Q: Which surface of the target, the small ribosomal subunit protein bS6 from Verrucomicrobiota, does this nanobody cover?

Target: MKRKYEGLIVLDTRGKEDTVDTIVSKIGRDMELEGARLEQIDHLGKRKFPYGSKKLTEGYFVNYIIEADTASLKMVEAKLRLSNEVHQQNFFRLEA

Starting nanobody: EVQLVESGGGLVQAGGSLRLSCVASGIDIDGALLAWYRQPPGNERDWVATIILRATDYADSVKGRFTVSRDNAKNTLYLQMNSLEPEDTATYYCWDEENDIWGQGTLVTVSS

Backbone model:
């Protein structure tokens, strides 16, 4: 059964050749390849971490709304863990 | 003008609970990166918790005991503090990342 999820993704774009828009689009395509349906992308922009990230003092925050079953969501999470651009991923099931 | 006003501090015995509030005006907290800090007497201000959308993060010293949340309708940030310890004694501040604005602080004293 497919559910809606909110995925708040924090990107580390320092020293990357690709633009933020290119990275955001690639992540969206990776989600689709793993079986998610991409519904919405909201750019929250650069935000500073007040404390807690040892590797990053700021990141680019992007919110994805996707529809996926449990298996597809697990594959998305696994794919994003391998990405050099993704610093954090936070997925939450949305209630209708 | 952006303002943050903390309240809810007080004296509480070890093991007790307290909920702090931070009421915002001049900004919409929906989508904002907001944080709680605390300043123990005679020490530097330490990070406690952060919230943006549904994502939260906590200092190791408070994980499992403190919960940050917000009510967008009331434009208010909360910090629920459970299992309080004397080491939690501090003035607690809320912080808005975008505007780099702090509240005035609310004092929490935890007695043994």
């Amino acid at each position: 059964m497919k559910r809606k999820y909110e995925g708040l993704i924090v990107l580390d774009t320092r020293g990357k050749e690709d633009t933020v828009d290119t990275i955001v689009s690639k992540i969206g395509r990776d989600m689709e390849l793993e079986g998610a349906r991409l519904e919405q992308i909201d750019h929250l922009g650069k935000r500073k971490f007040p404390y807690g990230s040892k590797k990053l003092t700021e990141g680019y925050f992007v919110n994805y709304i996707i529809e996926a079953d449990t298996a597809s969501l697990k594959m998305v999470e696994a794919k994003l863990r391998l990405s050099n651009e993704v610093h954090q991923q936070n997925f939450f099931r949305l209630e209708a | 003008e952006v303002q943050l006003v903390e309240s809810g501090g007080g004296l509480v015995q070890a093991g007790g609970s307290l909920r702090l509030s931070c009421v915002a005006s001049g900004i919409d907290i929906d989508g904002a990166l907001l944080a709680w800090y605390r300043q123990p007497p005679g020490n530097e201000r330490d990070w406690v918790a952060t919230i943006i959308l549904r994502a939260t993060d906590y200092a190791d010293s408070v994980k499992g005991r403190f919960t940050v949340s917000r009510d967008n309708a009331k434009n208010t940030l909360y910090l629920q503090m459970n299992s309080l310890e004397p080491e939690d004694t501090a003035t607690y501040y809320c912080w808005d990342e975008e505007n780099d604005i702090w509240g005035q602080g609310t004092l929490v004293t935890v007695s043994s």

A: It covers a face made mostly of strands. The nanobody's CDR2 lies over target residues Glu6, Leu8, Leu44, Phe61 and Phe92, while its CDR3 and framework meet the stretch from Arg47 to Tyr51. Numbering is sequential along each chain, not by an antibody scheme. All structures and binding changes here are computed, with no measurement to confirm them.

Edited residues belong to the binder, and the partners they touch belong to the target. Each mutant is compared with the parent, the best design so far.

Q: What does L33F/I52R do? Leu33 in CDR1 only grazes Arg47, Lys48, Pro50 and Phe61, and Ile52 in CDR2 rests on Leu8 and Phe61.

A: It comes out far behind in the prediction, with no reliable binding pose. A charge on that hydrophobic patch may be costly, though the bulkier Phe33 could share the blame.

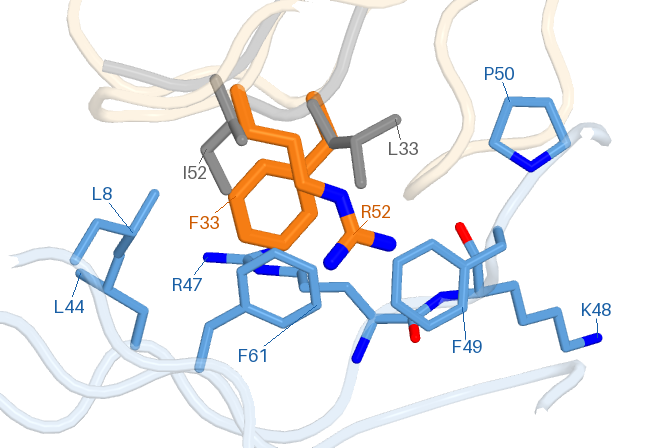
I52R and L33F laid onto the parent's pose near target Leu8, Pro50 and Phe61, with old side chains gray, new ones orange and target residues blue. Each close-up shows one of several predicted models, with close polar atoms joined by dashes; only those that persist from model to model count as bonds in the text.

Q: And L33I/R54H/E98H? Leu33 sits loosely, Arg54 in CDR2 makes a salt bridge to Glu6 and touches Phe92, and Glu98 in CDR3 brushes Arg47.

A: Predicted affinity decreases. Ile33 settles against Arg47, but His98 finds no steady partner, and His54, still touching Phe92, offers Glu6 only a hydrogen bond. Binder Leu53 also loses Leu44, and binder Ala55 loses Phe92. Giving up the salt bridge is a plausible cause.

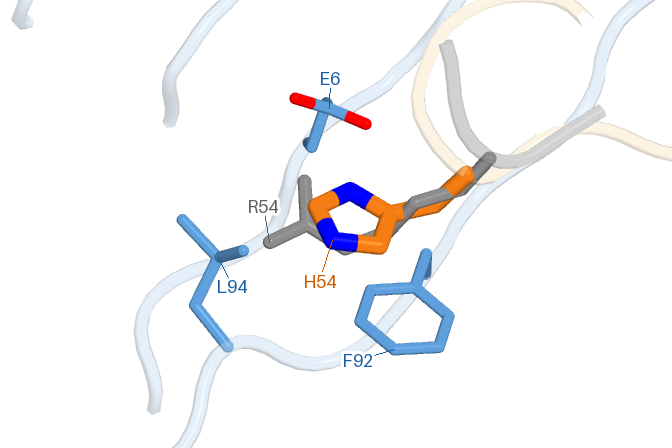
R54H beside target Glu6, Phe92 and Leu94.

Q: How about G31L/A35P in CDR1? Gly31 hardly reaches Arg47, and Ala35 hardly reaches Pro50.

A: The pair is predicted to be very damaging, and no dependable pose emerges. Such faint contacts don't explain that, but proline may distort the binder's own backbone.

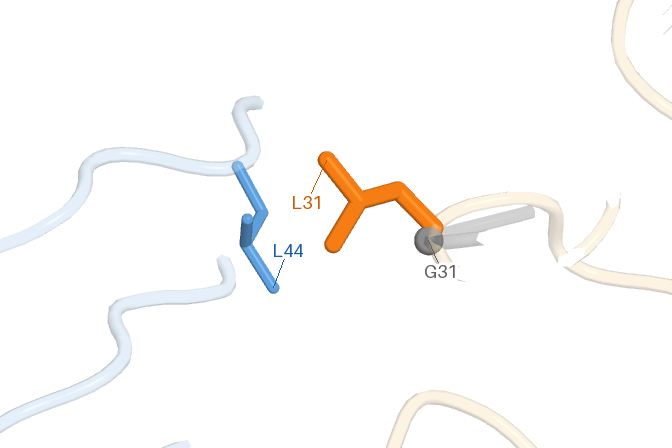
G31L beside target Leu44.

Q: L53G/R54H/A55P changes three consecutive CDR2 residues. Leu53 lies against Leu44 and Asn63, Arg54 against Glu6 and Phe92, and Ala55 against Asn90 and Phe92.

A: This is predicted to weaken binding. The pose shifts, bringing Pro55 to Glu6, Leu8 and Asn63, and binder Thr56 and Asp57 to Asn90. Gly53 holds nothing steadily, and His54 again trades the salt bridge for a hydrogen bond. The new contacts apparently cannot repay those losses.

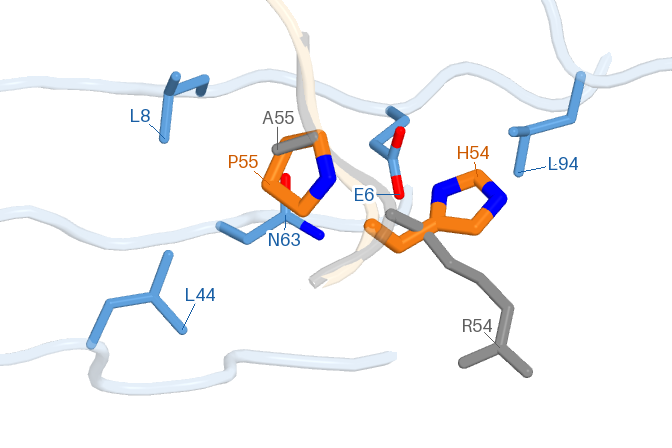
A55P and R54H near target Glu6, Leu8 and Asn63, with the parent laid onto the new pose.

Q: What of G31R/A35D/L53F? Gly31 and Ala35 are at the fringe of Arg47 and Pro50, while Leu53 covers Leu44 and Asn63.

A: Predicted affinity decreases sharply, and the model finds no convincing pose. Aspartate may be poorly accommodated at 35, or phenylalanine too rigid at 53, but the three edits cannot be separated.

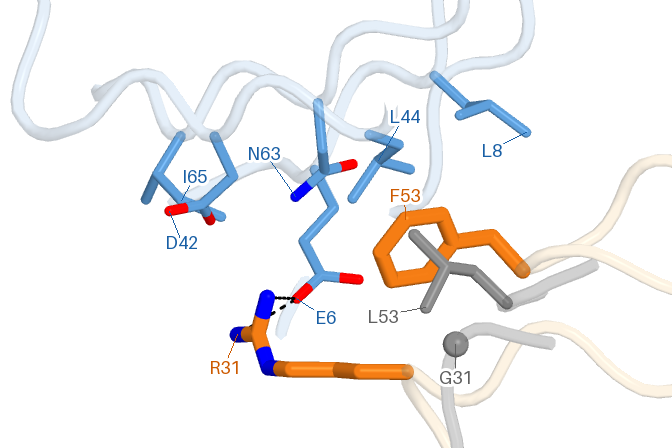
L53F and G31R near target Asp42, Leu44 and Asn63.

Q: And G31K alone, at the glycine that skims Arg47?

A: It comes out ahead in the prediction and becomes the parent. Lys31 forms a salt bridge with Asp42 and lies along Leu44. Lysine probably suits this spot because its hydrocarbon stem can cover the leucine while its charged tip reaches the acid. Arginine could in principle do likewise, so the earlier G31R mutant may have suffered from its other edits.

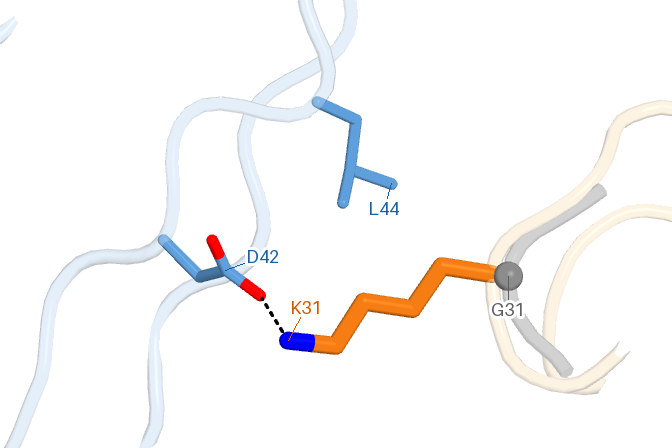
G31K beside target Asp42 and Leu44.

Q: What happens with T50Y/L53M in CDR2? Thr50 touches Pro50, and Leu53 touches Leu44 and Asn63.

A: The pair is predicted to strengthen binding, and both edits join Lys31 in the parent. Tyr50 spreads across Phe49, Pro50, Ser53 and Lys54, while Met53 reaches Leu8 and Leu44. The broad ring and the flexible nonpolar chain may each bury more surface, though this mutant cannot divide the credit.

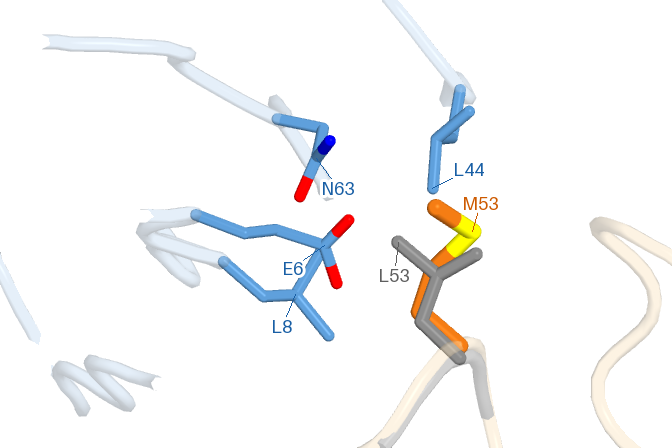
L53M among target Glu6, Leu8, Leu44 and Asn63.

Q: Then Y50A/M53T/E97W? Tyr50 and Met53 have the contacts just described. Glu97 in CDR3 lies against Arg47 and Lys48, with a salt bridge to the first and a hydrogen bond to the backbone of the second.

A: The mutant falls far behind in the prediction and has no trustworthy pose. It shrinks two side chains that cover the target and removes an acid from a basic stretch, any of which could matter.

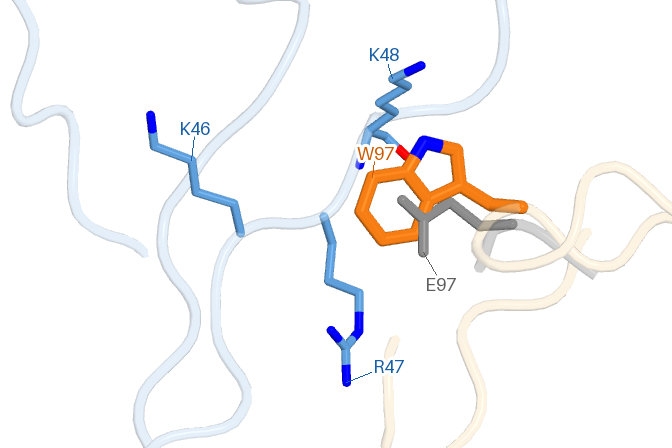
E97W laid onto the parent's pose near target Lys46, Arg47 and Lys48.

Q: I52F/W95Y/E97D keeps each residue's chemical class. Ile52 now touches Leu8, Leu44 and Phe61, Trp95 in CDR3 rests on Pro50, and Glu97 holds Arg47 and Lys48.

A: A large decrease in affinity is predicted. Phe52 exchanges Leu8 for Arg47, Tyr95 has no steady contact, and Asp97 keeps Lys48 but loses the salt bridge. Binder Lys31 also leaves Asp42 and Leu44, and new hydrogen bonds to target Gln88 don't compensate. Length and shape seem to matter as well as chemical class.

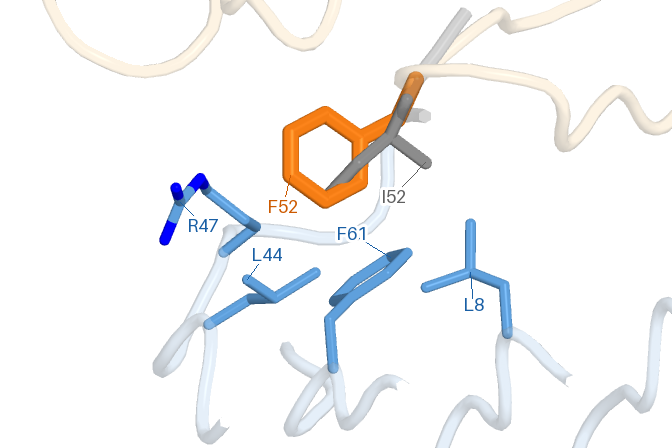
I52F among target Leu8, Leu44, Arg47 and Phe61.

Q: And L33S/A55T/W95S? In this parent Leu33 leans on Arg47 and Pro50, Ala55 on Asn90 and Phe92, and Trp95 on Pro50.

A: These edits are predicted to weaken binding greatly. Ser33 makes only glancing contact, Ser95 nothing steady, and Thr55 moves to Leu8 and Phe61 as the pose shifts. Binder Lys31 again loses its partners. Stripping two hydrophobic side chains from around target Pro50 may let the nanobody slide.

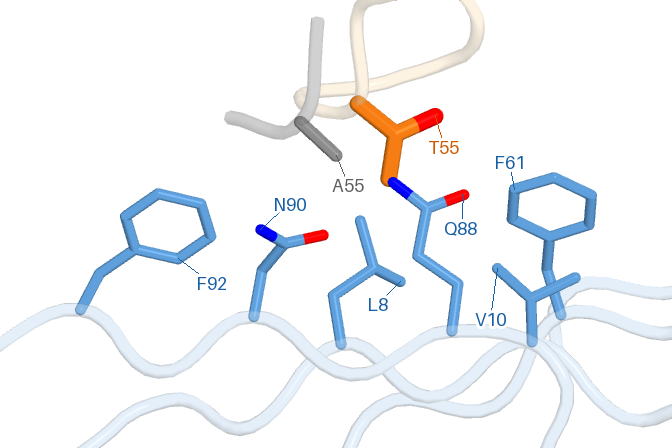
A55T near target Leu8, Phe61, Asn90 and Phe92.

Q: Y50T restores the starting residue where tyrosine spans Phe49, Pro50, Ser53 and Lys54. How does it fare?

A: It comes out behind in the prediction. Thr50 touches only Pro50. This single edit shows that tyrosine contributes in this parent, probably through its wider coverage.

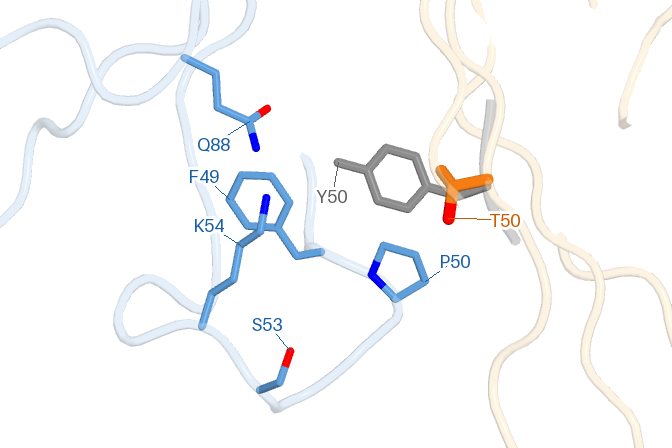
Y50T near target Phe49, Pro50, Ser53 and Lys54.

Q: What about I52L, swapping an isomer into the spot between Leu8, Leu44 and Phe61?

A: Predicted affinity decreases steeply. Leu52 keeps Leu8 and Phe61 but loses Leu44. Elsewhere, amid a few small gains, binder Tyr50 loses Phe49 and binder Asp57 loses a salt bridge to target Lys54. Isoleucine branches closer to the backbone, and that shape may seat the loop, although the contacts only partly explain so large an effect.

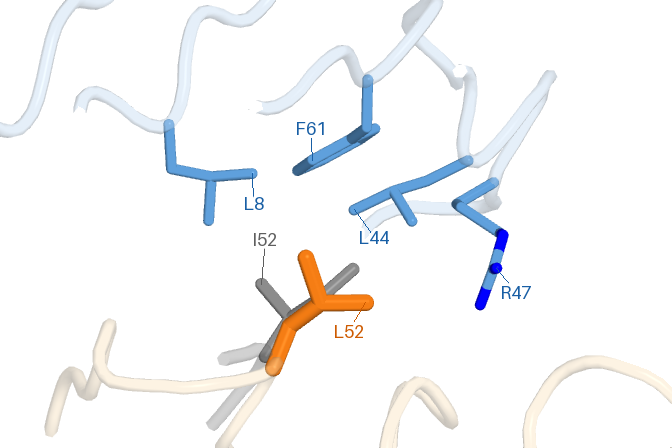
I52L among target Leu8, Leu44, Arg47 and Phe61.

Q: And A55P by itself, where alanine meets Asn90 and Phe92?

A: It is predicted to be strongly damaging. Pro55 only just reaches Phe92, binder Ile52 loses Leu8, and binder Leu33 loses Pro50. Proline restricts the backbone and lacks an amide hydrogen, so it may reshape CDR2, which would also fit the shifted pose of the earlier mutant containing it.

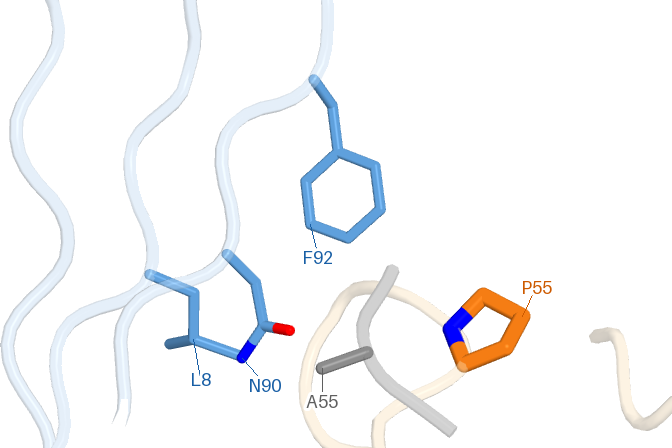
A55P near target Leu8, Asn90 and Phe92.

Q: How does L33W/R54T/W95Y do? Leu33 touches Arg47 and Pro50, Arg54 pairs with Glu6 and touches Phe92, and Trp95 covers Pro50.

A: The prediction puts it far behind, without a credible pose. Threonine cannot make the salt bridge, Trp33 may crowd the interface, and Tyr95 may again miss Pro50. Their separate effects are unknown.

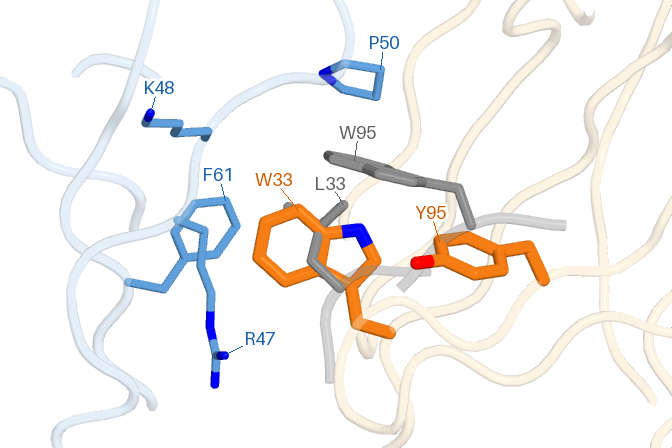
L33W and W95Y near target Arg47, Lys48, Pro50 and Phe61.

Q: What does E97P do, given the glutamate's salt bridge to Arg47 and hydrogen bond to the Lys48 backbone?

A: Binding is predicted to weaken substantially. Pro97 touches Lys48 and Pro50 but makes neither polar bond. Nonpolar contact seems a poor substitute here, and proline may also strain CDR3.

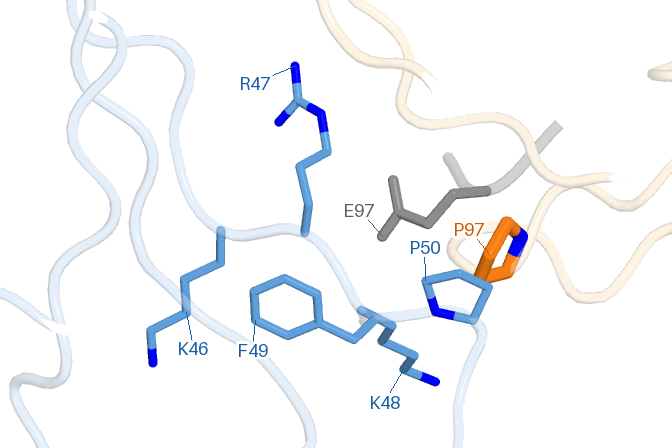
E97P beside target Arg47, Lys48 and Pro50.

Q: And Y50S/A55R/D57E, all in CDR2? Tyr50 spans Phe49, Pro50, Ser53 and Lys54, Ala55 touches Asn90 and Phe92, and Asp57 forms a salt bridge with Lys54.

A: The combination is predicted to be advantageous, and all three edits are kept. Ser50 still touches Phe49 and Pro50 and hydrogen-bonds to the Pro50 backbone. Arg55 stretches over Leu8, Phe49 and Phe92 and hydrogen-bonds to Gln88, while Glu57 lies against Phe49 and Tyr51. Binder Tyr37 gives up its hold on Pro50 and Tyr51.

Tyrosine is therefore not essential at 50. The smaller serine may make room for its longer neighbours to gather around target Phe49, but no edit is isolated.

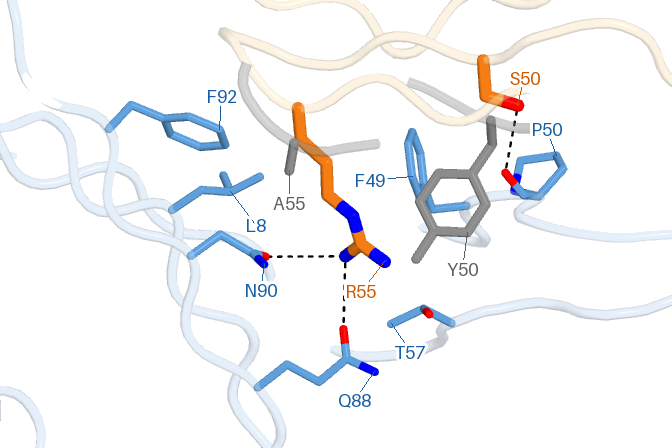
A55R and Y50S near target Leu8, Phe49, Pro50, Gln88 and Phe92.

Q: Which design is best overall?

A: That last mutant, which carries G31K/T50S/L53M/A55R/D57E relative to the start. It comes out far ahead of the starting nanobody in the prediction, with a confidently modelled interface.

Final nanobody: EVQLVESGGGLVQAGGSLRLSCVASGIDIDKALLAWYRQPPGNERDWVASIIMRRTEYADSVKGRFTVSRDNAKNTLYLQMNSLEPEDTATYYCWDEENDIWGQGTLVTVSS

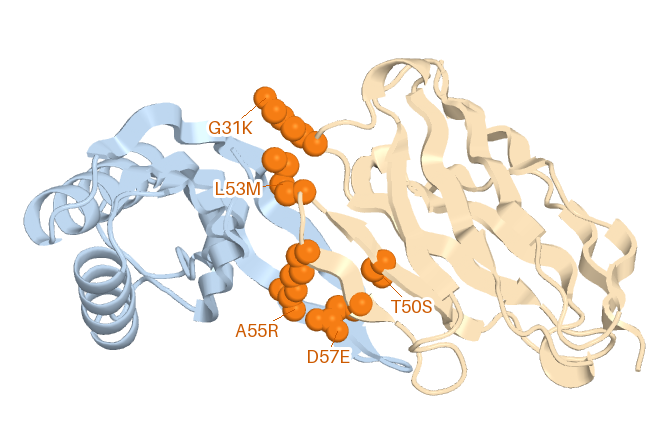
The whole final complex, with the target pale blue, the binder pale orange and the side chains that differ from the start as orange spheres.

Q: What does this target want from a binder?

A: The predictions favor a closely fitted nonpolar centre ringed by complementary charges. In the centre, binder Ile52 sits against target Leu44, Phe49 and Phe61, with flexible Met53 beside it. Binder Leu33 touches Arg47 and Phe49, and binder Trp47 and Trp95 cover Pro50. Around these, the favored charges have long side chains: binder Lys31 for target Asp42, Arg54 for Glu6, and Glu97 and Glu98 for Arg47. Near target Phe49, the best design uses binder Ser50, Arg55 and Glu57 as a set.

The clearest things to avoid, from single edits, are proline at binder positions 55 and 97 and even so mild a change as leucine at 52. Mutants that replace Leu33, Ala35, Arg54 or Trp95 also all fall behind in the prediction, but each carries other edits, so those warnings are less certain.